# Minibinder variants against a HIT family protein

The target was a HIT family protein from Gammaproteobacteria.

Target sequence: MEREHWVVNHRVGSIYPGYLMVASRQRVSDIWELNQESLAQLGPVLAEVERSVRLVYQPYKVLVCKLGFSKGFDCHFHVIPVHDWVLSEIASHHYYSNEPDGNDVMLYINREYCENQCLEKSSRIALNAAAEIKNILKP

Starting binder sequence: SKSAAGKFRFFVDDGDGRLKELSLQQYAARRLELEKSKSTNAADFSIESVDDDVTQEDVDEYAKELAQAHKEAALKSQ

Computed backbone of the complex, before any changes:
């Protein structure tokens, strides 16, 4: 994996284990604005990040999405492991159906684990992700 | 290695696309500034472990230190 054009970090403020962000070093909002070097590295970086998330967390599935609705963000991708325990939580939640789609899963994760969270908990999760993912991503 | 340096390194991107290394205290203060501005960008911050032998106890210790540094920065900003 090359990090020359992309930065990989745990989502700031999130307590959801393994919620990573893959953000462009180039200061543009959208994929079509990326330089050739960044574009060339995007696929390899995302694949390596997903592989690492799968090795560390062994999730049911990994969601990869580009949102970027809000002003002021560099081009970035969400890489979200769907843990079996979160699927169980959603299935027992009266607001969601027993057959959630990917949007339902993302909404639940964001509302319950990424908004208005304790700084100590989110820091602990980010430190742990740095330790676990560094061990796997090392050459 | 372990004697002088901590188990983690902290970085921020000051908007020029280059990561600048910060102390734990500086990192906490910088995070507080961004939370107050209601701006969140994962590319702004990075944490890296120094060694392969980082334990859960190391994570717990640093999480407490970082939370304390954040509280101190918040008090100074009042």
């Amino acid at each position: 994996m090359e990090r020359e054009h992309w930065v990989v970090n745990h989502r700031v403020g999130s307590i959801y284990p393994g919620y990573l962000m893959v953000a462009s070093r180039q200061r543009v909002s959208d994929i079509w604005e990326l330089n050739q070097e960044s574009l060339a590295q995007l696929g390899p970086v995302l694949a390596e990040v997903e592989r690492s998330v799968r090795l560390v967390y062994q999730p049911y599935k990994v969601l990869v999405c580009k949102l970027g609705f809000s002003k002021g963000f560099d081009c970035h991708f969400h890489v979200i492991p769907v843990h079996d325990w979160v699927l169980s939580e959603i299935a027992s939640h009266h607001y969601y159906s027993n057959e959630p789609d990917g949007n339902d899963v993302m909404l639940y994760i964001n509302r319950e684990y990424c908004e208005n969270q304790c700084l100590e908990k989110s820091s602990r999760i980010a430190l742990n992700a740095a330790a676990e993912i560094k061990n796997i991503l090392k050459p | 290695s372990k004697s002088a340096a901590g188990k983690f390194r902290f970085f921020v991107d000051d908007g020029d696309g280059r990561l600048k290394e910060l102390s734990l205290q500086q990192y906490a203060a910088r995070r507080l500034e961004l939370e107050k501005s209601k701006s969140t960008n994962a590319a702004d911050f990075s944490i890296e472990s120094v060694d392969d032998d980082v334990t859960q106890e190391d994570v717990d210790e640093y999480a407490k230190e970082l939370a304390q540094a954040h509280k101190e920065a918040a008090l100074k900003s009042q």

All structures and effects on binding here are computed estimates, presumably reasonable but never measured.

## The first strand and second helix

Trial 1 swapped the binder's phenylalanine 8 to leucine and leucine 66 to aspartate, and the pair was predicted to fall far below the starting design. Phe8, on the first strand, had rested against target Leu127 and Ala131, and Leu66, on the second helix, against target Ser123. The variant could not be placed reliably on the target. A smaller side chain and a new charge may each have disturbed the packing along this target helix, but their effects could not be separated.

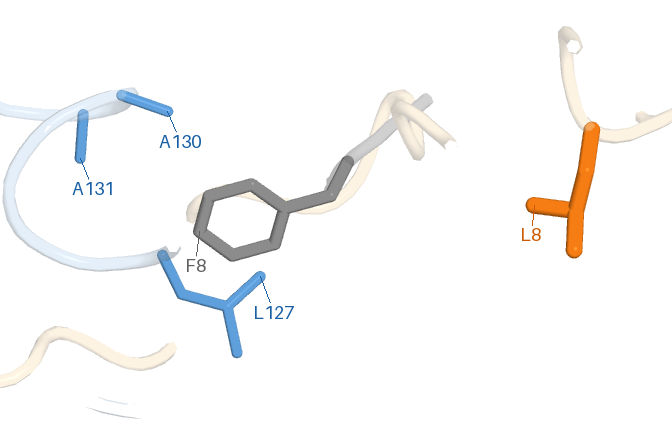
Phenylalanine 8 to leucine, overlaid on the earlier pose, with the old side chain in gray, the new in orange, and target Leu127, Ala130 and Ala131 in blue. Throughout, dashed lines are the polar contacts of just the one model drawn; the text follows the consensus of the predictions, so the two can differ.

Applied to the starting binder in trial 2, aspartate 13 to arginine was predicted to be highly beneficial for binding. Asp13 had made no consistent contact with the target. Arg13 formed a salt bridge with target Asp74 and a hydrogen bond to the backbone of target Ser24, which apparently outweighed its closeness to the positive target Arg27. Binder Asp14 also gained a backbone hydrogen bond to that arginine. This variant became the incumbent, the design on which further swaps were made.

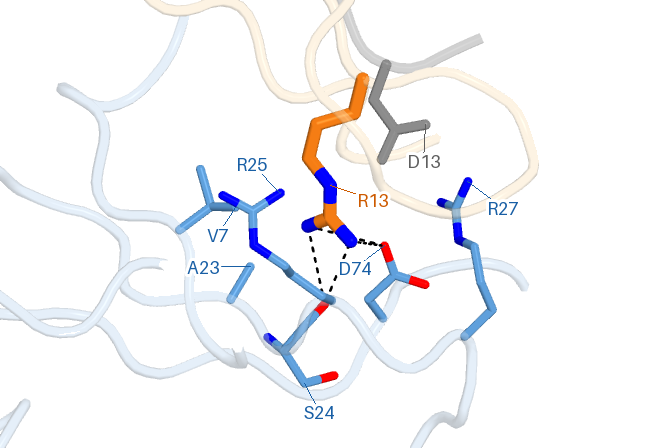
Aspartate 13 to arginine, with target Ser24, Arg27 and Asp74 among the residues drawn.

Introducing phenylalanine 8 to glutamate in trial 3 brought a steep decline in predicted binding. In the incumbent, the ring lay against target Leu127 and Ala130, whereas the variant had no dependable bound position. A carboxylate is costly to bury against nonpolar groups, so the position probably needed a hydrophobic side chain. Phe8 stayed.

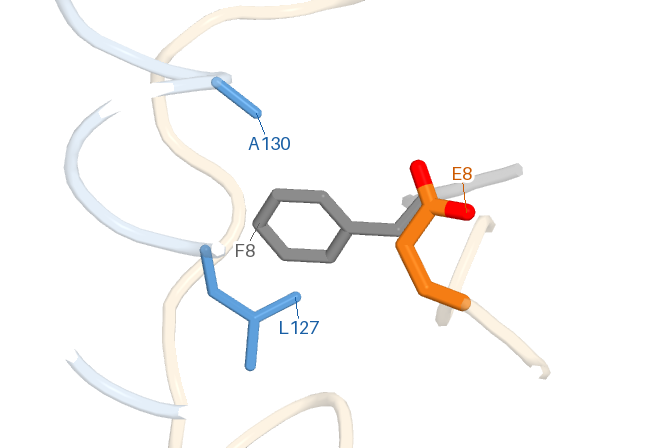
Phenylalanine 8 to glutamate, overlaid on the earlier pose beside target Leu127 and Ala130.

## The third strand and the loop near target Arg27

Trial 4 swapped phenylalanine 45 to isoleucine, and the prediction roughly matched the incumbent. Both residues made a backbone hydrogen bond to target Asn9 and nestled against target Val12, suggesting that a branched aliphatic group could stand in for the ring. Elsewhere, contacts with target Leu119 and Asp74 appeared, while binder Phe10 left target Leu127. The swap was not kept.

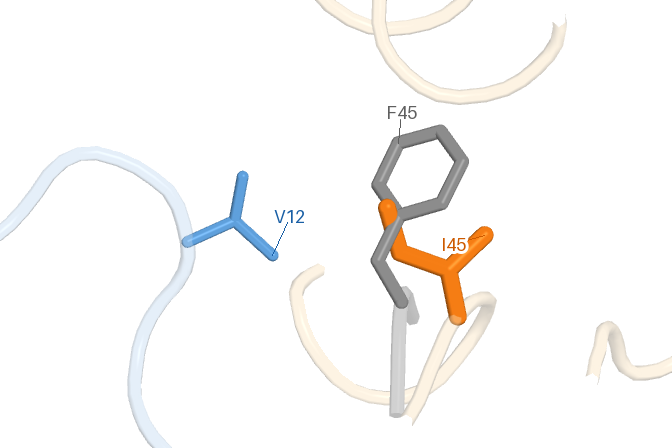
Phenylalanine 45 to isoleucine, beside target Val12.

In trial 5, glycine 15 to glutamate was predicted to be beneficial for binding. The contacts did not readily explain why: Gly15 had made a backbone hydrogen bond to target Arg27, which Glu15 only grazed. A negative charge may have eased the repulsion between that arginine and binder Arg13, which now also leaned on target Val7. Glu15 joined Arg13 in the incumbent.

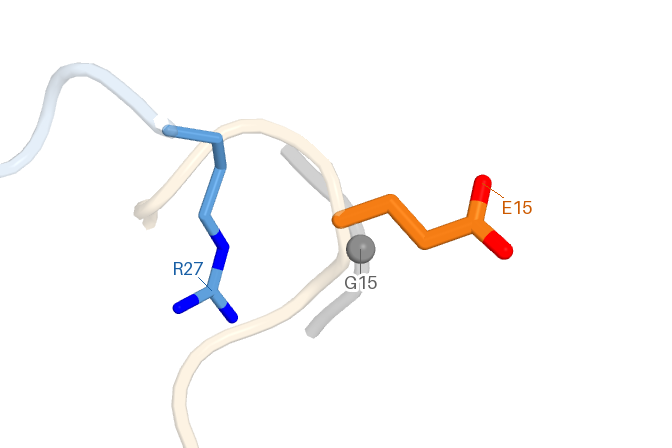
Glycine 15 to glutamate, beside target Arg27.

## The second helix and the approach to the third strand

Introducing tyrosine 62 to alanine in trial 6 gave a decline in predicted binding. The tyrosine ring had covered target Leu127, which the alanine methyl scarcely reached, and binder Val50 lost its backbone hydrogen bond to target Lys134. Reduced burial of the leucine was the likely cost, and the swap was dropped.

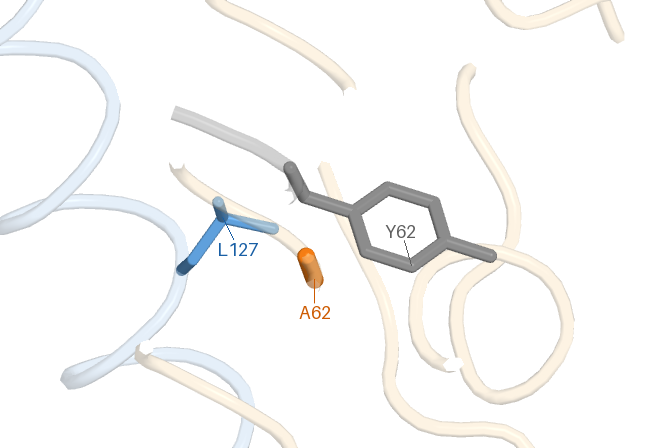
Tyrosine 62 to alanine, beside target Leu127.

Trial 7 combined threonine 40 to aspartate with tyrosine 62 to alanine, and the pair was predicted to underperform the incumbent. In the loop, Asp40 settled against target Phe73, where Thr40 had lacked a stable partner. Ala62 again hardly reached target Leu127, and contacts with target Ala126 and Lys134 were lost. Since Ala62 alone had fared similarly, the missing ring seemed enough to explain the result. Neither swap was retained from this trial.

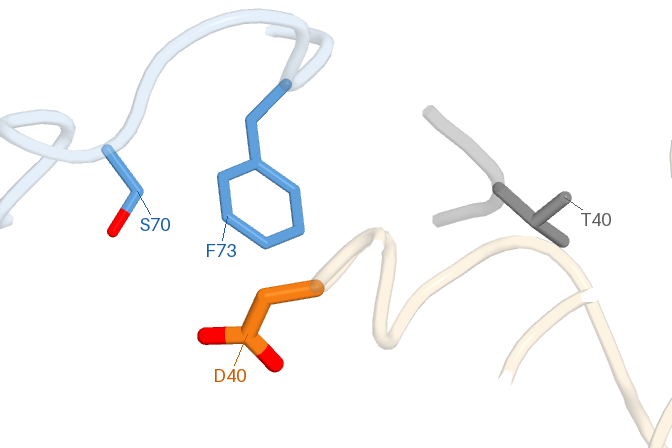
Threonine 40 to aspartate, with the old binder overlaid on the new pose beside target Ser70 and Phe73.

Applied together in trial 8, alanine 42 to valine and serine 46 to leucine were predicted to be detrimental to binding. Ala42 had only brushed the target, while Val42 pressed against target Met21 and made a backbone hydrogen bond to target Asn9. Position 46 stayed in marginal contact. However, backbone hydrogen bonds to target Arg25 and Lys134 disappeared, as did packing between binder Ile47 and target Ala126. These losses may have outweighed the local gain, though neither swap could be blamed individually. Both were set aside.

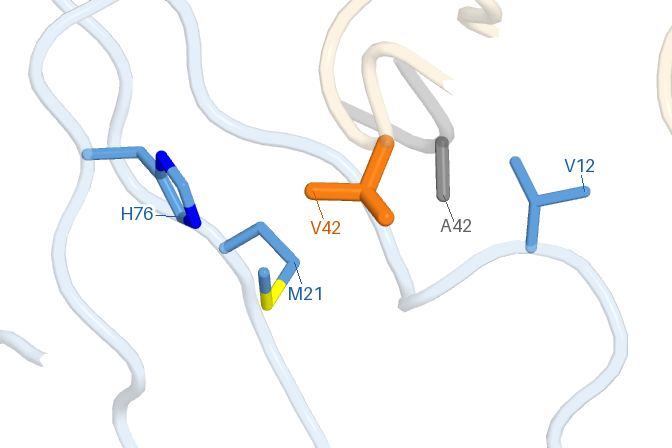
Alanine 42 to valine, with target Val12, Met21 and His76.

Introducing phenylalanine 45 to lysine in trial 9 produced a large drop in predicted binding. Phe45 had engaged target Asn9 and Val12, but no trustworthy arrangement of the complex emerged with lysine. Because isoleucine had been tolerated, the trouble was more likely a charge in a nonpolar site than the loss of aromaticity. Phe45 remained.

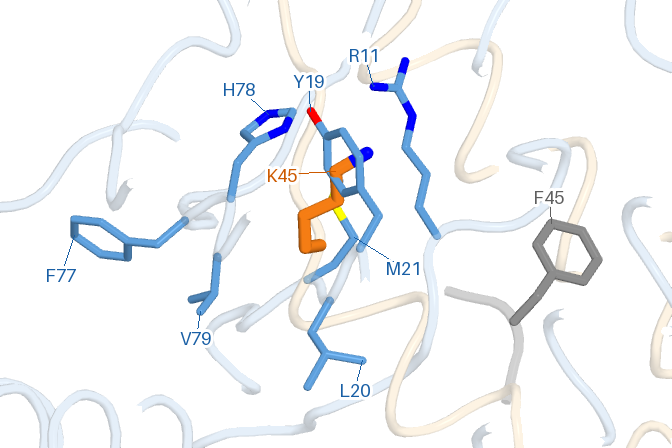
Phenylalanine 45 to lysine, overlaid on the earlier pose near target Tyr19, Met21, Phe77 and His78.

Trial 10 swapped leucine 66 to phenylalanine, which was predicted to underperform the incumbent by a wide margin. Leu66 had sat against target Ser123, and with phenylalanine the binder's placement became uncertain. Both side chains are hydrophobic, so the larger, rigid ring probably did not fit between the helices. Leu66 was kept.

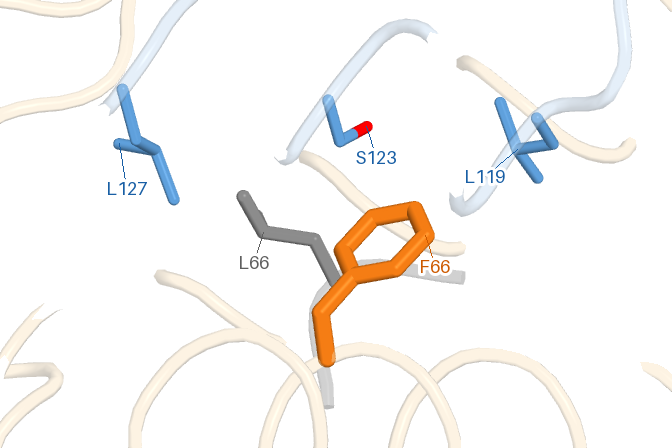
Leucine 66 to phenylalanine, with target Leu119, Ser123 and Leu127.

## The third strand, first helix and nearby loops

In trial 11, glutamate 48 to arginine was predicted to be about neutral for binding. Glu48 had only skimmed target Ala130. Arg48 hydrogen-bonded to target Asn9 and the backbones of target Met1, Val8 and Ile136, and lay along target Met1, Leu137, Lys138 and Pro139. Meanwhile, binder Phe45 and Gly17 lost their backbone hydrogen bonds to target Asn9 and Arg25, respectively. Gains and losses may have cancelled, and the incumbent stood.

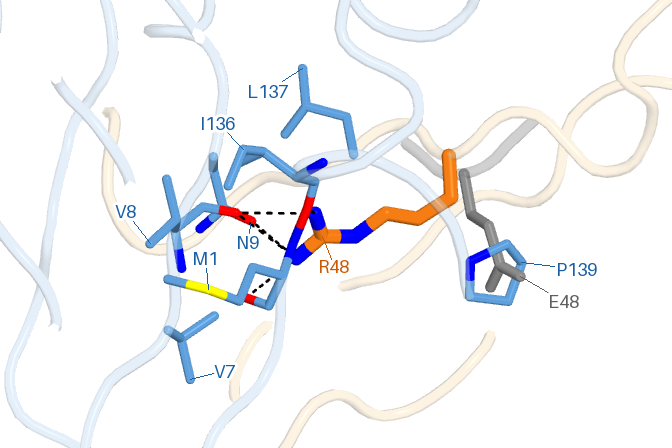
Glutamate 48 to arginine, with target Met1, Val8, Asn9, Ile136, Leu137 and Pro139.

Introducing lysine 38 to glutamine in trial 12 gave no real shift in predicted binding. Neither loop residue held a contact with the target, which would explain why removing the charge mattered little. Binder Val50 lost its backbone hydrogen bond to target Lys134 without evident cost, so that bond alone probably did not explain the earlier declines. The swap was not kept.

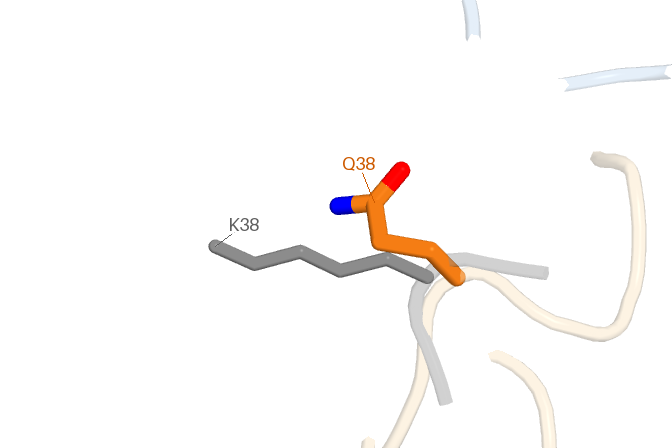
Lysine 38 to glutamine, with no target residue near enough to be drawn.

Trial 13 paired arginine 31 to leucine with threonine 40 to aspartate, and together they were predicted to outperform the incumbent. On the first helix, Leu31 kept the arginine's packing against target Val12 but gave up its hydrogen bond to target Ser122. Asp40 again met target Phe73, while binder Gly17 lost its bond to target Arg25. Leucine may have suited the nonpolar valine better than a charged residue did, and the loop contact may have helped, but neither swap was tested alone. Both were carried forward.

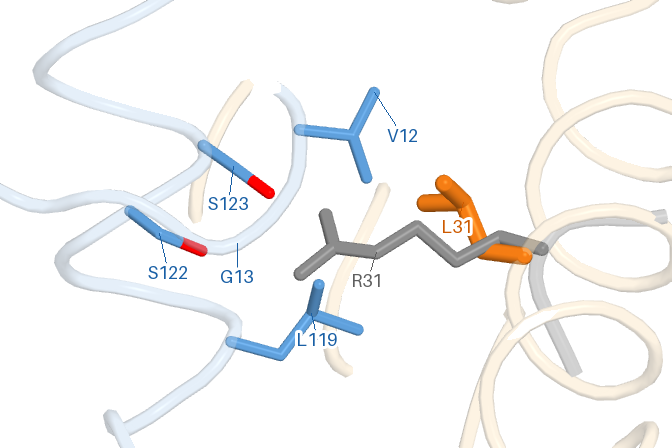
Arginine 31 to leucine, with target Val12, Gly13, Leu119, Ser122 and Ser123.

Applied to this new incumbent in trial 14, glutamate 48 to tyrosine was predicted to be beneficial for binding. Glu48 had by then rested on target Pro139 alone. Tyr48 spread across target Leu137, Lys138 and Pro139 and hydrogen-bonded to the backbone of target Val8. Binder Ser46 gained a hydrogen bond to target Asn9, although binder Ile47 left target Ala126 and Ala130. Arginine had reached the same patch in an earlier background without benefit, so the advantage may have come from a neutral ring that also left the Phe45 backbone bond intact. Tyr48 entered the incumbent.

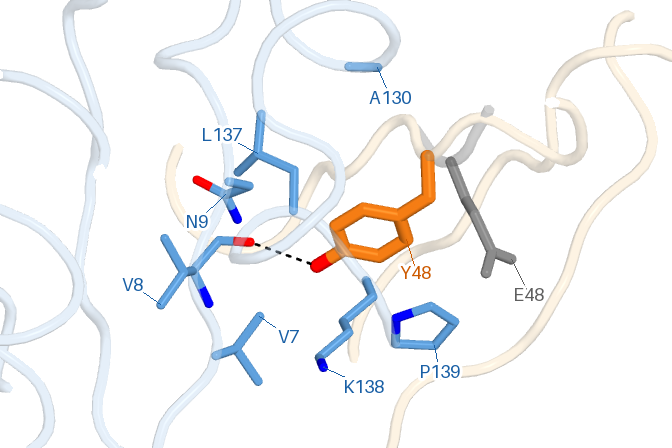
Glutamate 48 to tyrosine, with target Val8, Asn9, Leu137, Lys138 and Pro139.

Introducing serine 49 to threonine and aspartate 52 to alanine in trial 15 led to a decline in predicted binding. Thr49 kept the serine's contact with target Ala130 and added one with target Lys134. Asp52 had formed a salt bridge with that lysine, which Ala52 could only graze. Losing the charge pair was a plausible cause, although a cost from threonine could not be excluded. Both swaps were dropped.

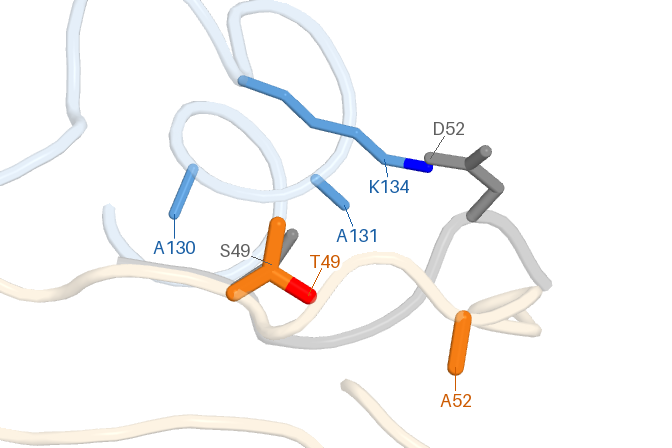
Serine 49 to threonine and aspartate 52 to alanine, with target Ala130, Ala131 and Lys134.

## The two helices and the first strand

Trial 16 swapped tyrosine 27 to glutamate, and the variant was predicted to fall far short of the incumbent. Tyr27 had made only glancing contact with target Val12, and Glu27 made no lasting contact at all. The binder shifted, gaining contacts with target Arg25 and Leu119 but losing those from binder Phe8 to target Ala130, Arg13 to target Arg27, and Ala43 to target Asn9. The tyrosine's own contact was too slight to explain this, so it may have supported the binder's shape. It stayed in place.

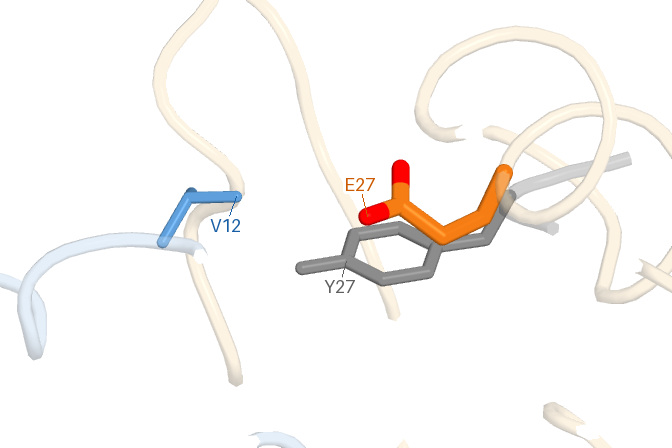
Tyrosine 27 to glutamate, beside target Val12.

In trial 17, alanine 63 to tyrosine was predicted to be severely detrimental to binding. Ala63 had fitted against target Ser123 and Arg124, and the variant found no convincing position on the target. Where two helices approach closely, there is often room for little more than a methyl group, so the ring probably clashed. Ala63 was retained.

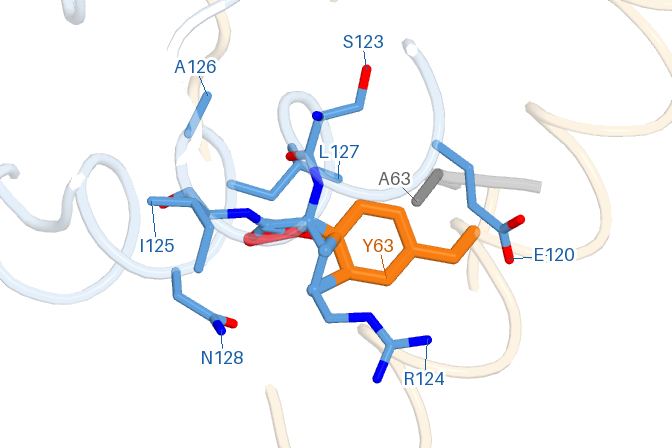
Alanine 63 to tyrosine, with target Glu120, Ser123, Arg124 and Leu127.

Introducing arginine 9 to methionine in trial 18 left predicted binding about where it was. Met9 packed against target Pro139, which Arg9 had only brushed. This small nonpolar contact apparently added too little to matter, and the swap was not adopted.

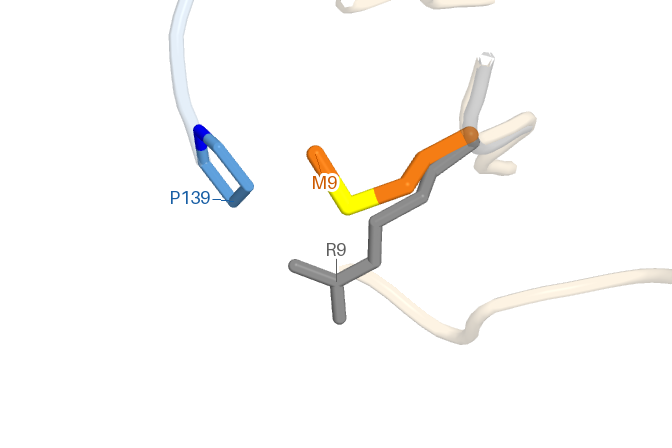
Arginine 9 to methionine, beside target Pro139.

## The whole interface

The best design carried five swaps: aspartate 13 to arginine, glycine 15 to glutamate, arginine 31 to leucine, threonine 40 to aspartate and glutamate 48 to tyrosine. It was predicted to bind far better than the start, with a confidently modelled interface.

Final binder sequence: SKSAAGKFRFFVRDEDGRLKELSLQQYAARLLELEKSKSDNAADFSIYSVDDDVTQEDVDEYAKELAQAHKEAALKSQ

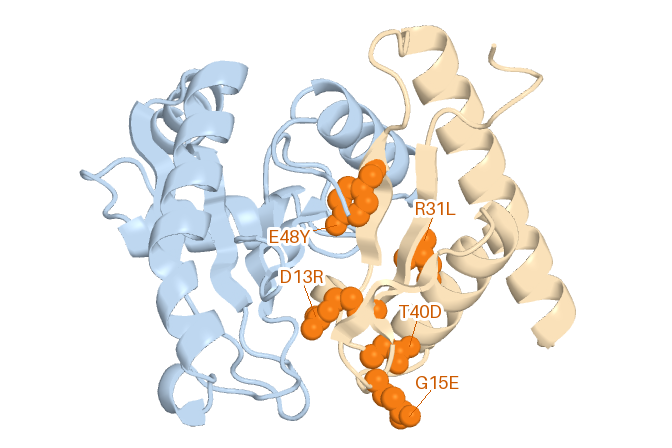
The final complex, with the target in pale blue, the binder in pale orange and the side chains that differ from the start as orange spheres.

The predictions favored hydrophobic cover for target Leu127, supplied by binder Phe8 and Tyr62 alongside Ile47 and Val59, with a small residue at binder position 63 and leucine at 66. Near target Val12, they favored phenylalanine or isoleucine at binder position 45 and keeping tyrosine at 27. Binder Leu31 and Asp40 were favored as a pair. Tyrosine did best of the residues tried at binder position 48, where it lay across the target's last three residues.

Among polar residues, the predictions favored binder Arg13 facing target Asp74, Glu15 near target Arg27 and, less certainly, Asp52 facing target Lys134. They went against glutamate at binder positions 8 or 27, lysine at 45, trimming 62 to alanine, and aromatic bulk at 63 or 66.